# Tuning an antibody Fv against a Fibrobacter ABC-three component protein

The starting design is an antibody Fv that sits on a largely helical face of its target, ABC-three component system middle component 7 from Fibrobacter.

Target sequence: MNLPDKFTTFNDSSLSKIPIVLNGIRNGMCNPVMLWEEKKENFDNISEFVEVLDILFSVGKITMDEKRGVLEYAD

Starting design: VH: QVQLVQSGAEVKKPGASVKVSCKVSGYNFTFKIDHWVRQAPGKGLEWMGGFIRLLGSTIYAQKFQGRVTMTEDTSTDTAYMELSSLRSEDTAVYYCATARIFSLLSFIIGPWGRGTLVTVSS VL: QSALTQPPSASGSPGQSVTISCTGTSSIVGSLPKVSWYQQHPGKAPKLMIYEVSKRPSGVPDRFSGSKSGNTASLTVSGLQAEDEADYYCSSYDKALDQQVFGTGTKVTVL

Predicted structure:
């Protein structure tokens, strides 16, 4: 049975929360600490928020300006 | 190459605190977690918590909530774990470990330090 | 106390296969996409052998394989060799507690 590969990749609830994070960044909440504090009620826990960031980085939707410490939307 | 160098062994009395350091070299990523894992003699691995560098935030295992503090000095790439109100059952080897990055497909702990023995005895 | 239960020991002769189970609740193994396995020789730090249920890091021989079914993950060590004698731990994320967990550990003996 090969269903585990699909289930080992993502939490379904994390995928549904991508718009929350992405829209926050698009609307100027690009400091990661501020984004978490503003949006944390939408997440079960901080690990879920970090997983959403990881997804967005992995698919190339966001990048990081490390000198300024901010997230950037990569259209 | 990543190298984790931990502080030396410590002997403590019950009720004291211990602060273990873990210097990370050859590894400089914004998206890292510093994990702390302990192992009592002859026992299994026990995850204590992690420090999320990007957020300056921590996740502590419930068992240690209120007794543990995990921090990082980013100027020296040194992680710290402080455990307070020590008891004899806190005698263990304390490992630091780091994850290079959250990746889409992995939930990995490592590479690991060599461990720091903390002995709590009266 | 660990929410991931492993048998305390397993054994096999050289060349045989040994399978180690790791059983948790649906909130840990069944619903979560990520299970890892670690090998630990005496006096050494753990070494990652399997991540994301079945993937091997570079340098880990293909005789180490992993799988998951329901609430149980499995590590199989085929072609058993003397250096495979070690303690093995599964690890996963406990969503209910928002923490990483290690299994109870399995000592593998090569006969």
């Amino acid at each position: 049975m090969n269903l585990p590969d699909k289930f080992t990749t993502f939490n379904d609830s994390s995928l549904s929360k991508i718009p929350i994070v992405l829209n926050g960044i698009r609307n100027g909440m690009c400091n990661p600490v501020m984004l978490w504090e503003e949006k944390k009620e939408n997440f079960d826990n901080i690990s879920e928020f970090v997983e959403v960031l990881d997804i967005l980085f992995s698919v190339g939707k966001i990048t990081m300006d490390e000198k300024r410490g901010v997230l950037e939307y990569a259209d | 190459q990543v190298q984790l160098v931990q502080s030396g062994a410590e002997v403590k009395k019950p009720g004291a605190s211990v602060k273990v350091s873990c210097k990370v070299s050859g590894y400089n990523f914004t998206f890292k977690i510093d994990h702390w894992v302990r192992q009592a003699p002859g026992k299994g691995l026990e995850w204590m918590g992690g420090f999320i560098r990007l957020l300056g935030s921590t996740i502590y295992a419930q068992k240690f909530q209120g007794r543990v503090t995990m921090t990082e000095d980013t100027s020296t790439d040194t992680a710290y774990m402080e455990l307070s109100s020590l008891r004899s059952e806190d005698t263990a080897v304390y490992y630091c470990a780091t994850a290079r990055i959250f990746s889409l497909l992995s939930f990995i702990i490592g590479p690991w330090g060599r461990g720091t023995l903390v002995t709590v005895s009266s | 106390q660990s929410a991931l239960t492993q048998p305390p020991s397993a054994s096999g002769s050289p060349g045989q296969s040994v399978t180690i189970s790791c059983t948790g609740t649906s909130s840990i193994v069944g619903s979560l996409p990520k299970v890892s396995w670690y090998q630990q020789h005496p006096g050494k730090a753990p070494k990652l052998m399997i991540y994301e249920v079945s993937k091997r890091p570079s340098g880990v021989p293909d005789r180490f394989s992993g799988s998951k079914s329901g609430n149980t993950a499995s590590l199989t060590v085929s072609g058993l060799q003397a250096e495979d004698e070690a303690d093995y731990y599964c690890s996963s994320y406990d969503k209910a507690l928002d923490q990483q967990v290690f299994g109870t550990g399995t000592k593998v003996t090569v006969l």

Every structure and outcome here is a computed prediction, not a measurement. Numbering runs sequentially along each chain, without an antibody scheme.

Heavy Ile52, Leu54, Leu55 and Ile59 in CDR-H2 cover a hydrophobic patch formed by target Pro32, Ile46, Phe49, Val50 and Met64. CDR-H1 reaches target Phe57 and Glu66, while CDR-H3 meets Asp54 and Phe10. The light chain rests against target Thr9 and hydrogen-bonds to Ser13, Asn45 and Ser47. This design is the current lead until another beats it.

## Heavy F31Y/I59F

This variant is predicted to engage the target less strongly than the current lead. Heavy Phe31 in CDR-H1 normally lies against target Phe57, and heavy Ile59 against target Ile46. An added hydroxyl or a bulkier ring could disturb these nonpolar contacts, but the variant has no reliable pose, and neither substitution is tested alone.

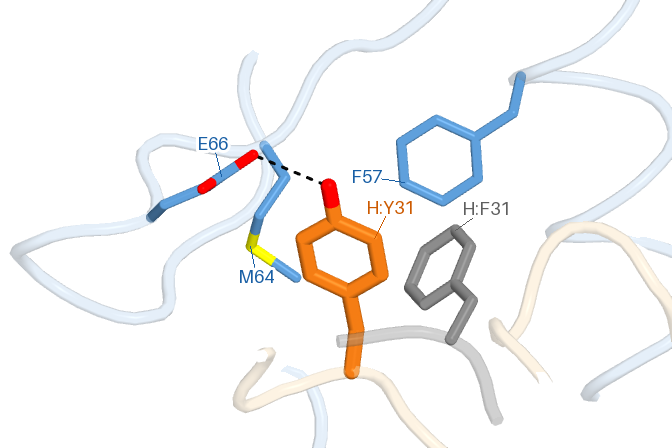
Heavy F31Y, with the old side chain in gray, the new one in orange, and target Phe57, Met64 and Glu66 in blue. These views use one predicted model apiece and draw its polar contacts as dashes; the text follows the consensus of the predictions, so the two can differ.

## Heavy I52L/light E52T

The computed effect of this pair on binding is detrimental. In the current lead, heavy Ile52 fits against target Ile46 and Val50, while light Glu52 in CDR-L2 has no consistent partner. Moving the branch point may spoil the hydrophobic fit, though the variant's placement is uncertain and either substitution could be responsible.

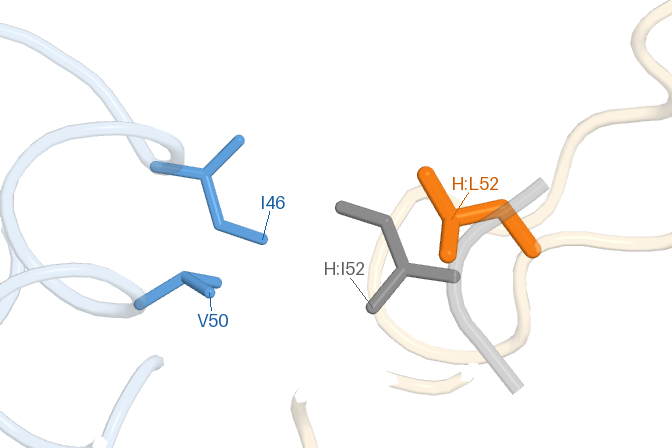
Heavy I52L beside target Ile46 and Val50.

## Heavy T30V

Heavy T30V is classed as neutral for predicted affinity, so it is not kept. The CDR-H1 threonine hydrogen-bonds to target Glu66, whereas the similarly sized valine only grazes target Met64. That bond appears to be worth little, perhaps because water satisfies the glutamate equally well.

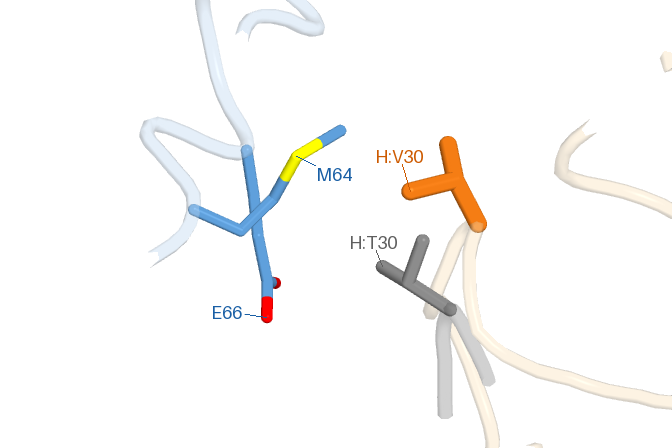
Heavy T30V near target Met64 and Glu66.

## Heavy L105H/light K34Y

After these substitutions, the binder is expected to hold the target more tightly, and this design becomes the current lead. Heavy Leu105 in CDR-H3 has no lasting contact, but histidine lies against target Glu51 and hydrogen-bonds to it. Light Lys34 in CDR-L1 only brushes target Thr9 and Glu51, whereas tyrosine also hydrogen-bonds to Glu51. Well-placed donors around that carboxylate plausibly explain the gain, although the credit cannot be divided.

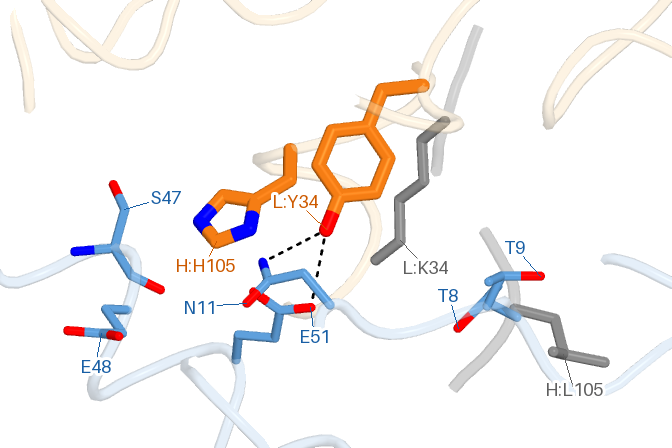
Light K34Y and heavy L105H with target Thr9, Ser47, Glu51 and their neighbors.

## Heavy I109W

The heavy I109W variant is modelled as a far weaker binder than the current lead. This CDR-H3 isoleucine makes no steady contact with the target, and the variant has no dependable pose, so contacts do not explain the loss. The large indole might distort the loop.

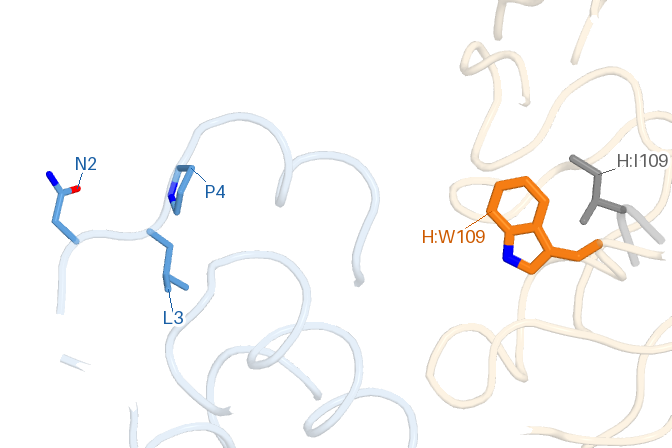
Heavy I109W with target Asn2, Leu3 and Pro4.

## Light Y34L/D98E

With this pair, predicted binding moves sharply downward. Leucine cannot make the hydrogen bond from light Tyr34 to target Glu51. Light Asp98 in CDR-L3 rests against target Asn45 and hydrogen-bonds to Ser47, an arrangement the longer glutamate may overshoot. Without a trustworthy pose, both explanations stay open.

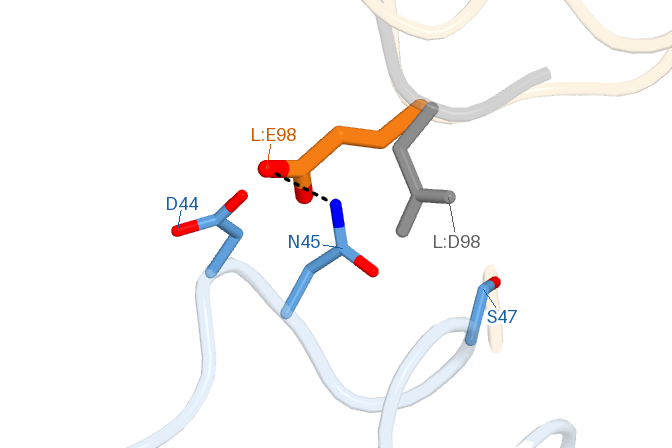
Light D98E near target Asp44, Asn45 and Ser47.

## Heavy L104F

The heavy L104F variant is predicted to engage the target far less strongly than the current lead. In that lead, CDR-H3 Leu104 lies against target Ser47, having left its starting partner, Phe10. A rigid aromatic ring may be too bulky here, but no clear binding arrangement emerges to confirm it.

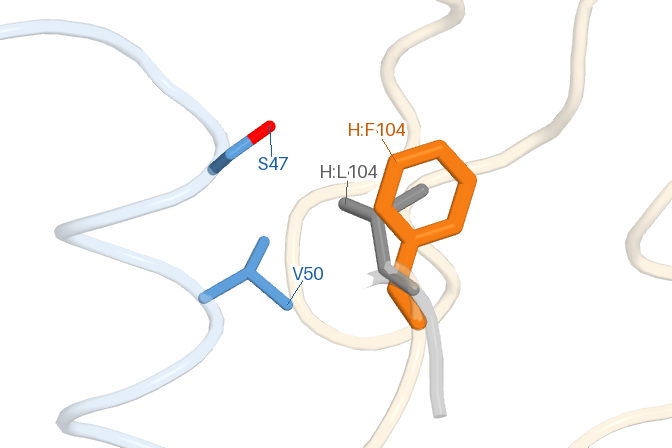
Heavy L104F laid onto the earlier design's pose, with target Ser47 and Val50.

## Heavy S106L

The effect of heavy S106L on computed binding is strongly favorable, making this the current lead. Serine at this CDR-H3 position has no regular partner, while leucine reaches target Val50 and Glu51. It probably buries the valine and the nonpolar stem of the glutamate.

Heavy Leu104 also gains contacts with target Phe7, Asp54 and Ser58. Part of the benefit may therefore come from seating the whole loop better.

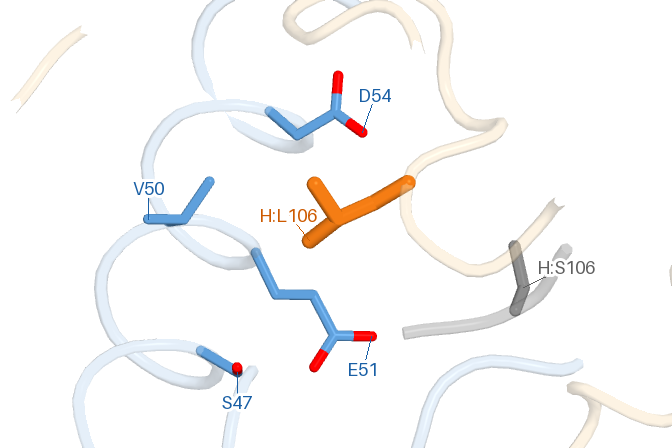
Heavy S106L, with the old binder laid onto the new pose beside target Ser47, Val50, Glu51 and Asp54.

## Heavy L55V

Heavy L55V falls in the strongly affinity-reducing class, by prediction. The CDR-H2 leucine touches target Pro32, Ile46 and Phe49, and the shorter valine no longer reaches Phe49. Light Leu32 also loses contact with target Asn11. Hydrophobicity alone seems insufficient on this patch without the length to fill it.

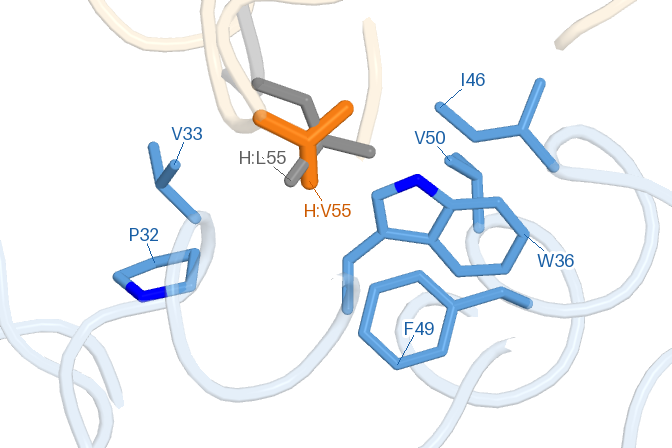
Heavy L55V among target residues including Pro32, Ile46 and Phe49.

## Light E52F

After light E52F, the binder is expected to hold on far more loosely than the current lead. The CDR-L2 glutamate only skims target Thr9, and the variant cannot be placed with confidence. Losing so slight a contact hardly explains the drop, though the ring might crowd nearby loops.

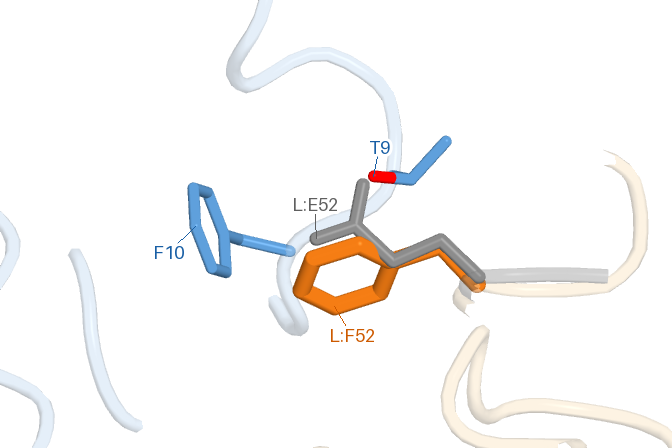
Light E52F laid onto the earlier design's pose, near target Thr9 and Phe10.

## Heavy L104V

This variant is a weaker predicted binder than the current lead. Heavy Leu104 now nestles among target Lys6, Phe7, Phe10, Asp54 and Ser58, with its backbone hydrogen-bonded to Asp54. Valine retains only Phe10, and a salt bridge from light Lys95 to target Glu48 also disappears. Since phenylalanine fares badly in the earlier lead too, leucine's particular size and shape seem to matter.

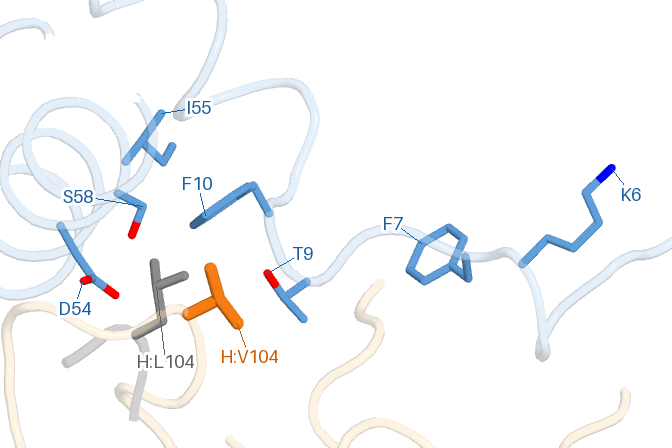
Heavy L104V with target residues including Lys6, Phe7, Phe10, Asp54 and Ser58.

## Light Y34F/D98I

The direction of modelled binding here is steeply downward. Phenylalanine keeps the ring of light Tyr34 but has no hydroxyl to offer target Glu51. Isoleucine replaces light Asp98 with a nonpolar group beside target Asn45 and Ser47. Lost hydrogen bonding is a reasonable guess, but the pose is unresolved and the two effects cannot be separated.

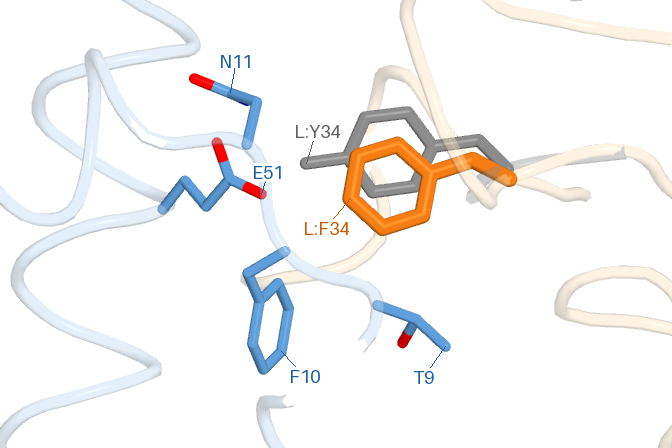
Light Y34F laid onto the earlier design's pose, with target Thr9, Phe10, Asn11 and Glu51.

## Light Y34R

The light Y34R variant is computed to engage the target less strongly than the current lead. Arginine trades tyrosine's hydrogen bond to target Glu51 for a salt bridge. Opposite charges do not guarantee a gain: desolvating and ordering a flexible, charged side chain may cost more than the pairing returns. The original lysine's marginal contact fits that reading.

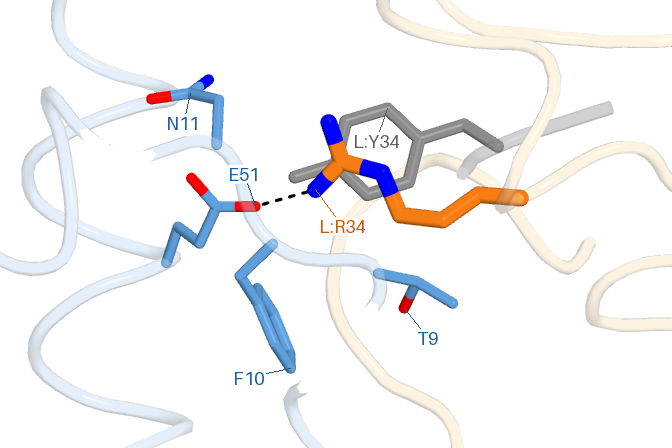
Light Y34R beside target Thr9, Phe10, Asn11 and Glu51.

## Heavy I59M/F102I

The predicted effect of this pair on binding is severely detrimental. Heavy Ile59 normally touches target Ile46. Heavy Phe102 in CDR-H3 covers target Leu53, Asp54, Phe57 and Met64, and its backbone hydrogen-bonds to Asp54. Flexible methionine might fit less snugly, or beta-branched isoleucine might strain the loop, but there is no convincing pose to tell them apart.

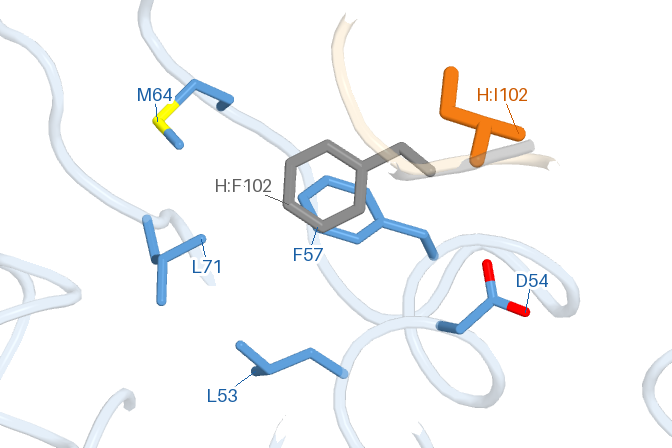
Heavy F102I with target Leu53, Asp54, Phe57, Met64 and Leu71.

## Heavy F102G/light Y93H

This pair is classed as enhancing predicted affinity and becomes the current lead. Heavy Gly102 gives up the ring's contacts but keeps the backbone hydrogen bond to target Asp54. Heavy Ile101 gains contacts with target Asp54 and Phe57, while heavy Phe31 leaves target Glu66 and picks up Phe57. In CDR-L3, light Tyr93 hydrogen-bonds to target Asn45 and leans on Ser47, whereas histidine scarcely reaches Ser47.

Both substituted positions lose contacts, so the gain may come from neighbors repacking around the glycine. Neither substitution is isolated, however.

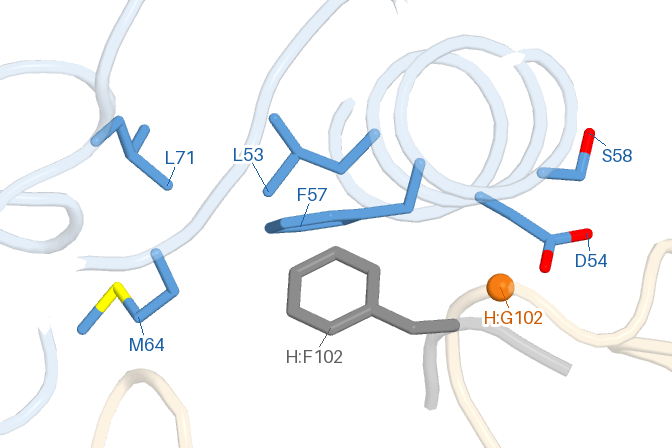
Heavy F102G with target residues including Leu53, Asp54, Phe57 and Met64.

## The resulting design

The best design overall carries heavy F102G/L105H/S106L and light K34Y/Y93H. It is predicted to bind far better than the start, with a confidently modelled interface.

Final design: VH: QVQLVQSGAEVKKPGASVKVSCKVSGYNFTFKIDHWVRQAPGKGLEWMGGFIRLLGSTIYAQKFQGRVTMTEDTSTDTAYMELSSLRSEDTAVYYCATARIGSLHLFIIGPWGRGTLVTVSS VL: QSALTQPPSASGSPGQSVTISCTGTSSIVGSLPYVSWYQQHPGKAPKLMIYEVSKRPSGVPDRFSGSKSGNTASLTVSGLQAEDEADYYCSSHDKALDQQVFGTGTKVTVL

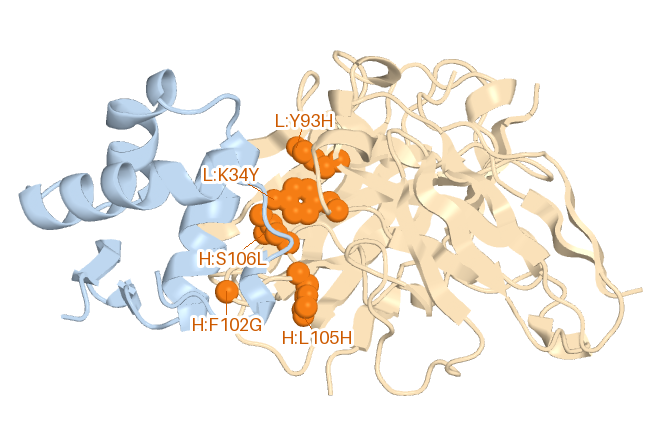
The whole final complex, with the target in pale blue, the binder in pale orange and side chains that differ from the start as orange spheres.

## What this target wants

The predictions favor well-fitted aliphatic side chains on the heavy chain. Leu55 reaches target Phe49, with heavy Ile52, Leu54 and Ile59 covering the surrounding patch. In CDR-H3, Leu106 covers target Val50 and Glu51, Leu104 sits by target Phe7 and Phe10, and Ile101 reaches target Leu53 and Phe57. The backbone of heavy residues 102 to 104 hydrogen-bonds to target Asp54, and position 102 can do without a side chain.

On the light chain, they favor tyrosine at 34 for target Glu51 and, less certainly, aspartate at 98 for target Ser47. Heavy His105 and light His93 are retained, but neither has a steady final contact or an isolated benefit.

The predictions argue against shortening heavy Leu55 or Leu104 to valine, putting arginine at light 34, or introducing large aromatics at heavy 104, heavy 109 or light 52.